# Designing a nanobody against a Chloroflexota response regulatory domain-containing protein

Target sequence: MEIVIVSPESRRRDNLISMLESIVPPSSIKMVELCGDVEKLANPANPAIVFIDYREPEKCIDKDISSLIMNHAIHYIVLLVSRNGPSAHFTHYSSCELIYDEISIEMLKHLLRNVQLKSN

Starting nanobody, numbered sequentially along its chain: QVQLQESGGGLVQAGGSLRLSCAASGSTSSIQVVGWYRQAPGKEREQVAGILRGGLTRYADSVKGRFTISRDNDTVYLQMNSLKPEDTAVYYCAAKALIPGNPYAVENYWGQGTQVTVSS

Modelled complex:
């Protein structure tokens, strides 16, 4: 399972990486600045969980998010959104989640465990 | 579980048309995305088109304006017009489906593939 972070260089990105490195091997974490670059890393044989800093949507517009949802190499998408930011209407897709608050390490552990497990 | 059966492939002259069908059976209510992929000899498998449960569609740049994906109940179609020799490939239907009891997890299902050959 690969983890791909779509975000410009920022303190916020570095904090997310630091939390993820406490949970998963650093070699499974990839970073890109543009949603279009995720498709270059995506591989159906090695599925990905994508974290998108959607608080600055110029880098990932709604069309880009829709393309990722449709990509079979992308198993789950987490959109990091602002409470006062642009509306995103992706909540009706089970493989896409919006997080309005700062994501905690416990939320990351819960999400990563459940995305990797199959139903009994 | 989901089973996918492709049909409609064959030999066609350049400029011609074909319509591929992907019939889904089993737990089809769990399907969130259906896509068409293709793989030419010596090349990586690439996504050609996709359709979400809600009807939103996506196309690779190489087929925009020529191919149309559509859905009727549990059957997804790929209408391929203005075919070129470069479209020659094995075409695969794929479904991204929810895993029962785990809202964070999806599973991919693939058809066996159907050959499309476009002659000059």
């Amino acid at each position: 399972m690969e983890i791909v972070i779509v975000s410009p260089e920022s303190r916020r990105r570095d904090n997310l990486i630091s939390m993820l490195e406490s949970i998963v091997p650093p070699s499974s974490i990839k970073m890109v600045e543009l949603c279009g670059d995720v498709e270059k890393l995506a591989n159906p044989a090695n599925p990905a969980i994508v974290f998108i800093d959607y608080r600055e949507p110029e880098k990932c517009i709604d069309k880009d998010i829709s393309s990722l949802i449709m990509n079979h190499a992308i198993h789950y998408i987490v959109l990091l959104v602002s409470r006062n930011g642009p509306s995103a209407h992706f909540t009706h897709y089970s493989s896409c989640e919006l997080i309005y608050d700062e994501i905690s390490i416990e939320m990351l552990k819960h999400l990563l465990r459940n995305v990797q497990l199959k139903s009994n | 579980q989901v089973q996918l059966q492709e049909s409609g492939g064959g030999l066609v002259q350049a400029g011609g048309s074909l319509r591929l069908s992907c019939a889904a059976s089993g737990s089809t209510s769990s399907i969130q995305v259906v896509g068409w992929y293709r793989q030419a000899p010596g090349k990586e498998r690439e996504q050609v088109a996709g359709i979400l449960r809600g009807g939103l569609t996506r196309y690779a740049d190489s087929v925009k304006g020529r191919f149309t994906i559509s859905r009727d109940n549990d059957t997804v179609y790929l209408q391929m017009n203005s075919l070129k020799p470069e479209d020659t490939a094995v075409y695969y239907c794929a479904a991204k489906a929810l895993i029962p009891g785990n809202p964070y997890a999806v599973e991919n299902y693939w058809g066996q593939g159907t050959q499309v050959t476009v002659s000059s």

Every structure here, and every verdict on whether a swap helps binding, is computed rather than measured.

## Across the three CDR loops

Problem: What does tyrosine in place of the nanobody's Arg58, in CDR2, do?

Solution: The design is expected to be a weaker binder than its parent, the starting sequence. Neither docks reliably, so contacts cannot explain why.

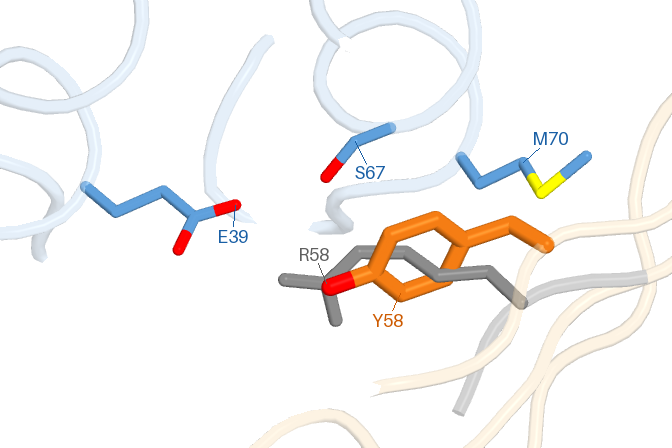
Tyrosine in place of Arg58 near target Glu39, Ser67 and Met70, with old side chains gray, new ones orange and target residues blue. Only one of the repeated predictions is pictured each time, with dashes for its possible hydrogen bonds; the text counts only contacts that most of the models share.

Problem: What about methionine in place of Val33 (CDR1) and alanine in place of Pro100 (CDR3)?

Solution: Predicted binding weakens. There is still no trustworthy pose to interpret, and the parent stays.

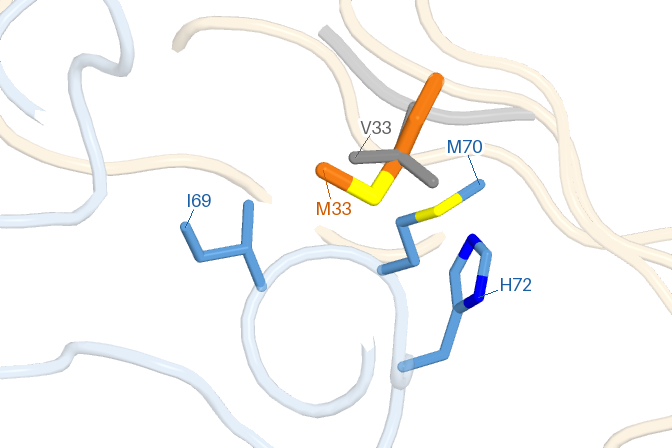
Methionine in place of Val33, with target Ile69, Met70 and His72.

Problem: How does CDR3 fare with valine in place of Ala105 and methionine in place of Val106?

Solution: A weaker binder is expected. With its placement on the target uncertain, the cause is unknown.

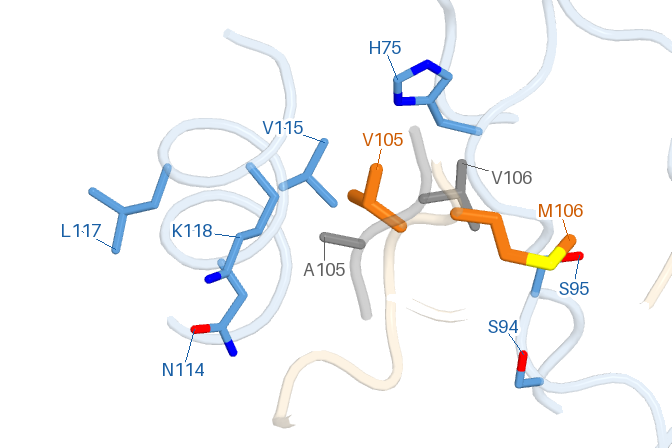
The swaps at 105 and 106, with target His75, Ser94, Ser95 and Asn114.

Problem: What follows from glutamate in place of Gln32 (CDR1) and arginine in place of Val106?

Solution: The modelled interface improves greatly, and this design becomes the parent. A definite pose emerges, with both new residues hydrogen-bonding to target Ser94. Arg106 also lies against target His75 and Ser95, and its backbone bonds to His75. Polar side chains plausibly suit this serine-bearing loop, though neither swap is tested alone.

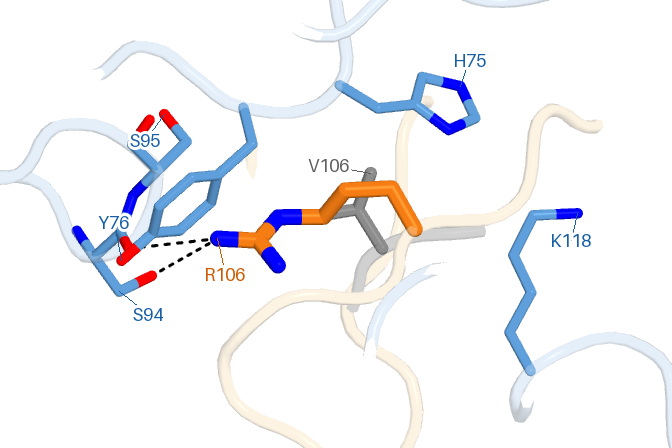
Arginine in place of Val106, with target His75, Ser94 and Ser95.

Problem: What happens with proline in place of Ala94 (CDR3) and glycine in place of Arg106?

Solution: The design is expected to be a much weaker binder. The pose becomes unreliable again. Glycine cannot supply arginine's side-chain bonds, and proline may disturb the backbone bond from Ala94 to target His72. Either could be responsible.

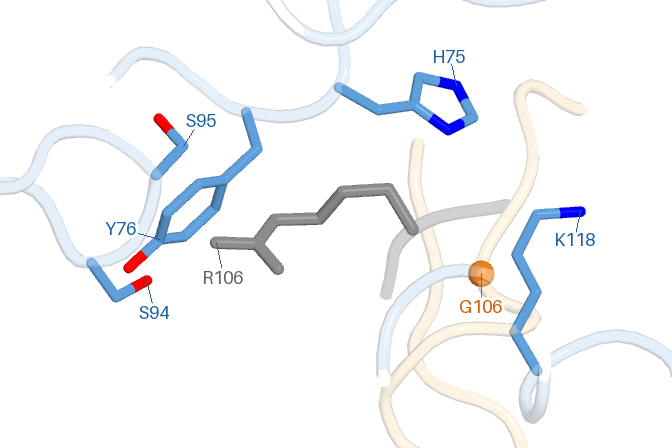
Glycine in place of Arg106, laid onto the parent's pose, with target His75, Ser94 and Ser95.

## CDR2 and its neighbors

Problem: What does alanine in place of Leu52, in CDR2, change?

Solution: This design is expected to be a stronger binder and is the new parent. Leucine rested against target Met70 and Tyr93. Alanine touches only Met70, while the nanobody's Leu56 gains contact with target Ser66. The smaller side chain may let the loop settle better.

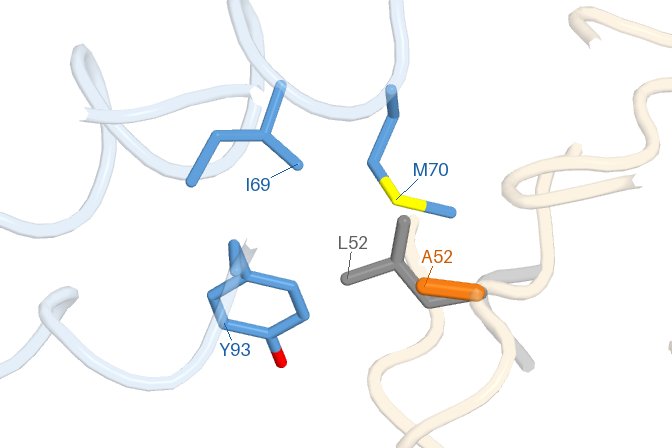
Alanine in place of Leu52, with target Ile69, Met70 and Tyr93.

Problem: How about leucine in place of Ala52, with arginine in place of Leu56?

Solution: The modelled interface deteriorates. Leu52 touches target Met70, as alanine did, and Arg56 turns packing against target Ser66 and Tyr93 into hydrogen bonds. However, Val33 loses its backbone bond to target His72, and Arg58 its bond to target Ser67. Restoring leucine undoes the previous gain, so arginine may not be at fault.

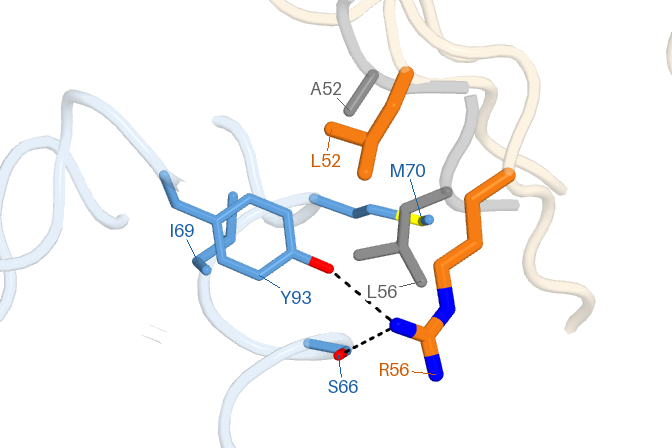
The swaps at 52 and 56, with target Ser66, Met70 and Tyr93.

Problem: What comes of serine in place of Val33 and tyrosine in place of Arg58?

Solution: A far weaker binder is expected. Val33 nestled against target Met70 and His72, whereas serine only grazes Met70. Tyr58 still touches target Ser67 but gives up arginine's hydrogen bond to it and the Met70 contact. A new salt bridge from Asp61 to target Lys63 evidently cannot compensate.

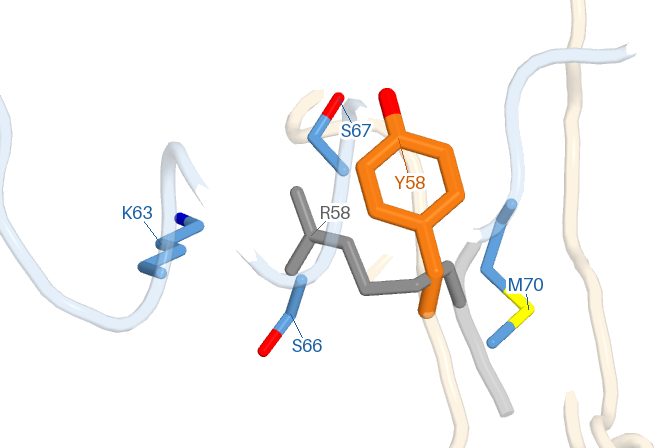
Tyrosine in place of Arg58, with target Lys63, Ser67 and Met70.

Problem: And tyrosine in place of Arg58 with serine in place of Asn102, in CDR3?

Solution: The modelled interface deteriorates sharply. Tyr58 packs against target Ser67 and Met70 without arginine's hydrogen bond. Asn102 bonded to the backbone of target Asn114, which the shorter serine seems unable to reach. Bonds from other nanobody residues to target His72 and His75 also vanish.

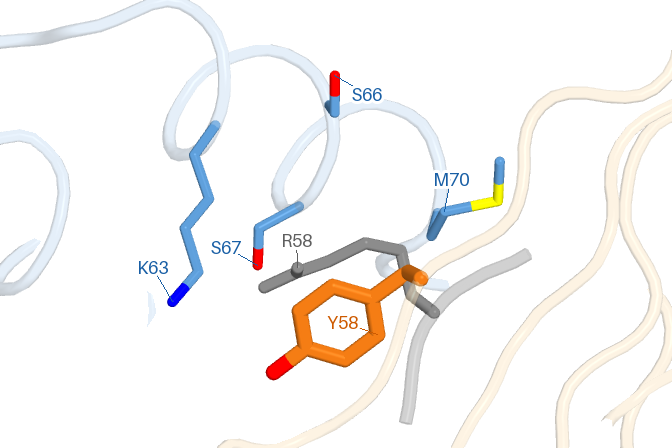
Tyrosine in place of Arg58, with target Ser66, Ser67 and Met70.

Problem: What does threonine in place of Val33 do alone?

Solution: It is expected to make a much weaker binder. Threonine keeps contact with target Met70 but loses both the packing and the backbone bond to target His72. Since it is nearly valine's shape, the likely trouble is a hydroxyl where a methyl fitted.

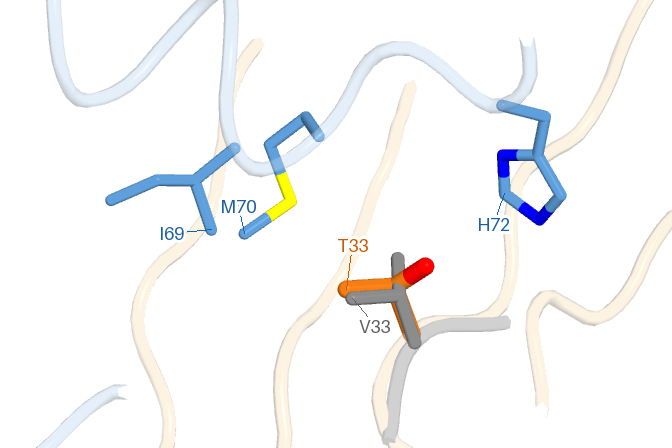
Threonine in place of Val33, with target Ile69, Met70 and His72.

Problem: What about isoleucine in place of Leu56 and asparagine in place of Ala94?

Solution: Predicted binding falls steeply. Ile56 retains target Met70 and Tyr93 but drops Ser66. Asn94 scarcely meets target His72, which alanine both packed against and bonded to. Val33 and Lys96 lose backbone bonds to that histidine too, suggesting that asparagine crowds the site, although the swaps cannot be separated.

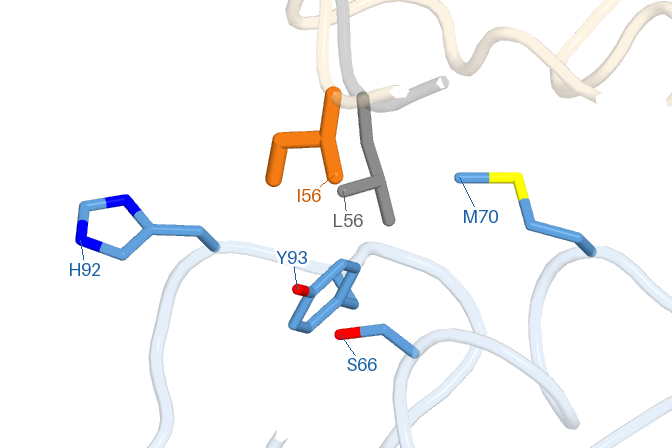
Isoleucine in place of Leu56, with target Ser66, Met70 and Tyr93.

Problem: What results from lysine in place of Arg58 and valine in place of Ile99, in CDR3?

Solution: The modelled interface improves, and both swaps carry forward. Lys58 keeps arginine's contacts with target Ser67 and Met70, adding a salt bridge to target Glu39 and a bond to Ser67's backbone. Val99 only brushes target Lys118 and Ser119, where isoleucine packed, while Tyr104 gains a bond to target His110. Lysine's contacts make it the likelier contributor, but that is an inference.

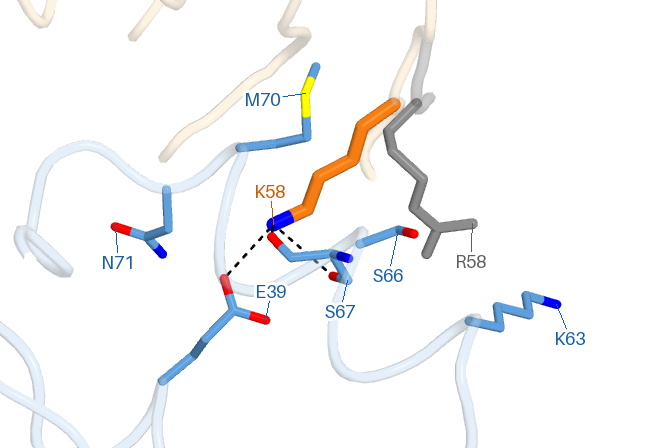
Lysine in place of Arg58, with target Glu39, Ser67 and Met70.

Problem: How does the design fare with isoleucine in place of Val33 and arginine in place of Lys58?

Solution: It is expected to be a far weaker binder. Ile33 adds contact with target Ile69 but loses the backbone bond to target His72, perhaps because it is too bulky. Arg58 keeps the salt bridge to target Glu39 but misses target Ser67's backbone. Tyr104's bond to target His110 also goes.

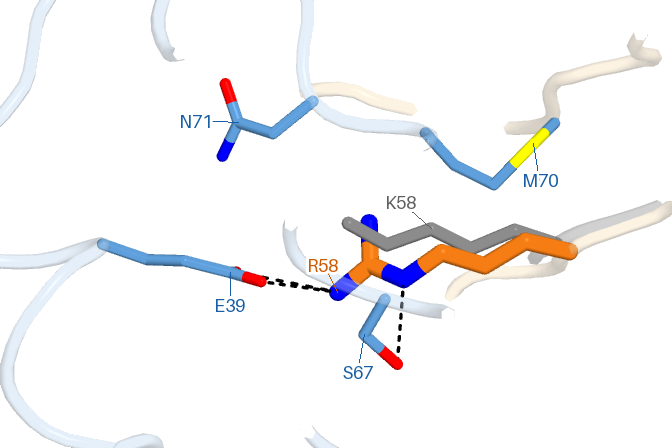
Arginine in place of Lys58, with target Glu39, Ser67 and Met70.

Problem: What do methionine in place of Val34 (CDR1) and tyrosine in place of Leu56 bring?

Solution: The modelled interface deteriorates. Position 34 hardly touches target His72 either way, and Tyr56 adds target Ser66 to leucine's Met70 contact. Framework Tyr37 loses a hydrogen bond to His72 while Lys96 gains one, so the contacts offer no clear explanation.

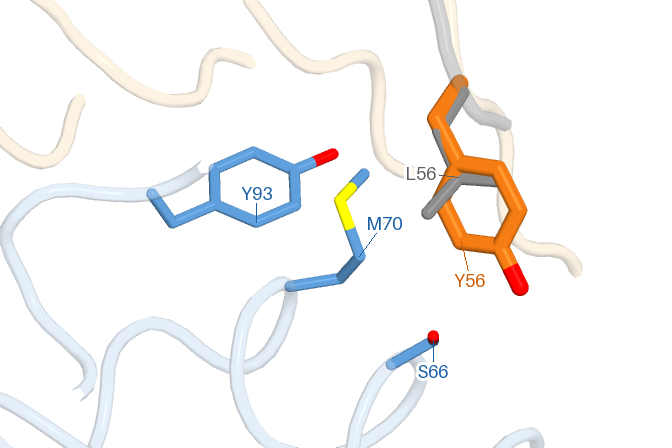
Tyrosine in place of Leu56, with target Ser66, Met70 and Tyr93.

## CDR3

Problem: What happens with glycine in place of both Ala94 and Asn108?

Solution: A much weaker binder is expected. Both parent residues packed against and bonded to target His72, and Asn108 also bonded to target His75. The glycines keep almost none of this, and Val33 lets go of His72 too. Removing side chains probably loosens the pocket around that histidine.

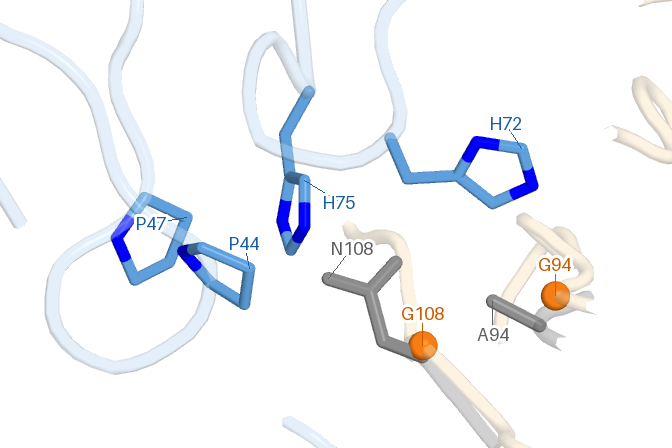
Glycine in place of Ala94 and Asn108, with target Pro44, His72 and His75.

Problem: What about tryptophan in place of Asn102 and asparagine in place of Arg106?

Solution: The modelled interface deteriorates markedly. Trp102 trades the bond to target Asn114's backbone for packing against target Glu97 and His110, while Tyr104 loses His110, possibly displaced by the large ring. Asn106 bonds to target His75 and Ser95 but no longer reaches Ser94.

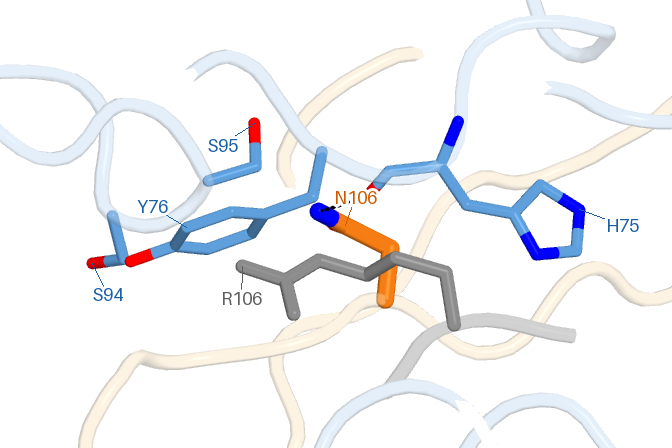
Asparagine in place of Arg106, with target His75, Ser94 and Ser95.

## The whole interface

The best design carries Glu32, Ala52, Lys58, Val99 and Arg106. It has a confidently modelled interface and is expected to be a far stronger binder than the starting nanobody.

Final sequence: QVQLQESGGGLVQAGGSLRLSCAASGSTSSIEVVGWYRQAPGKEREQVAGIARGGLTKYADSVKGRFTISRDNDTVYLQMNSLKPEDTAVYYCAAKALVPGNPYARENYWGQGTQVTVSS

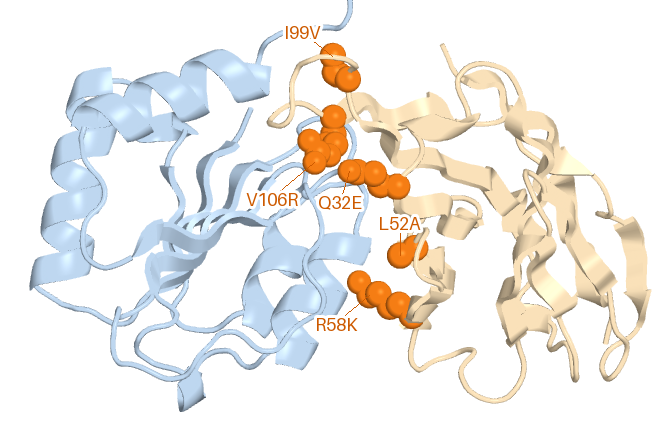
The final complex, target pale blue and nanobody pale orange, with side chains that differ from the start as orange spheres.

The predictions favor enclosing target His72 with the nanobody's Val33, Tyr37, Ala94, Lys96 and Asn108. Small nonpolar side chains suit 33 and 94, and every design replacing valine or alanine there fares worse, though only Thr33 is tested alone.

Around target Met70, they favor a small residue at 52, leucine at 56 and a positive charge at 58, preferably lysine, reaching target Glu39 and Ser67. At target Ser94, they favor polar partners, Glu32 and the long Arg106. Asn102 and the aromatic Tyr104 hold the target helix bearing His110 and Asn114.

The predictions argue against tyrosine at 58, shortening Arg106 and swaps that loosen the hold on target His72, even when new contacts appear elsewhere.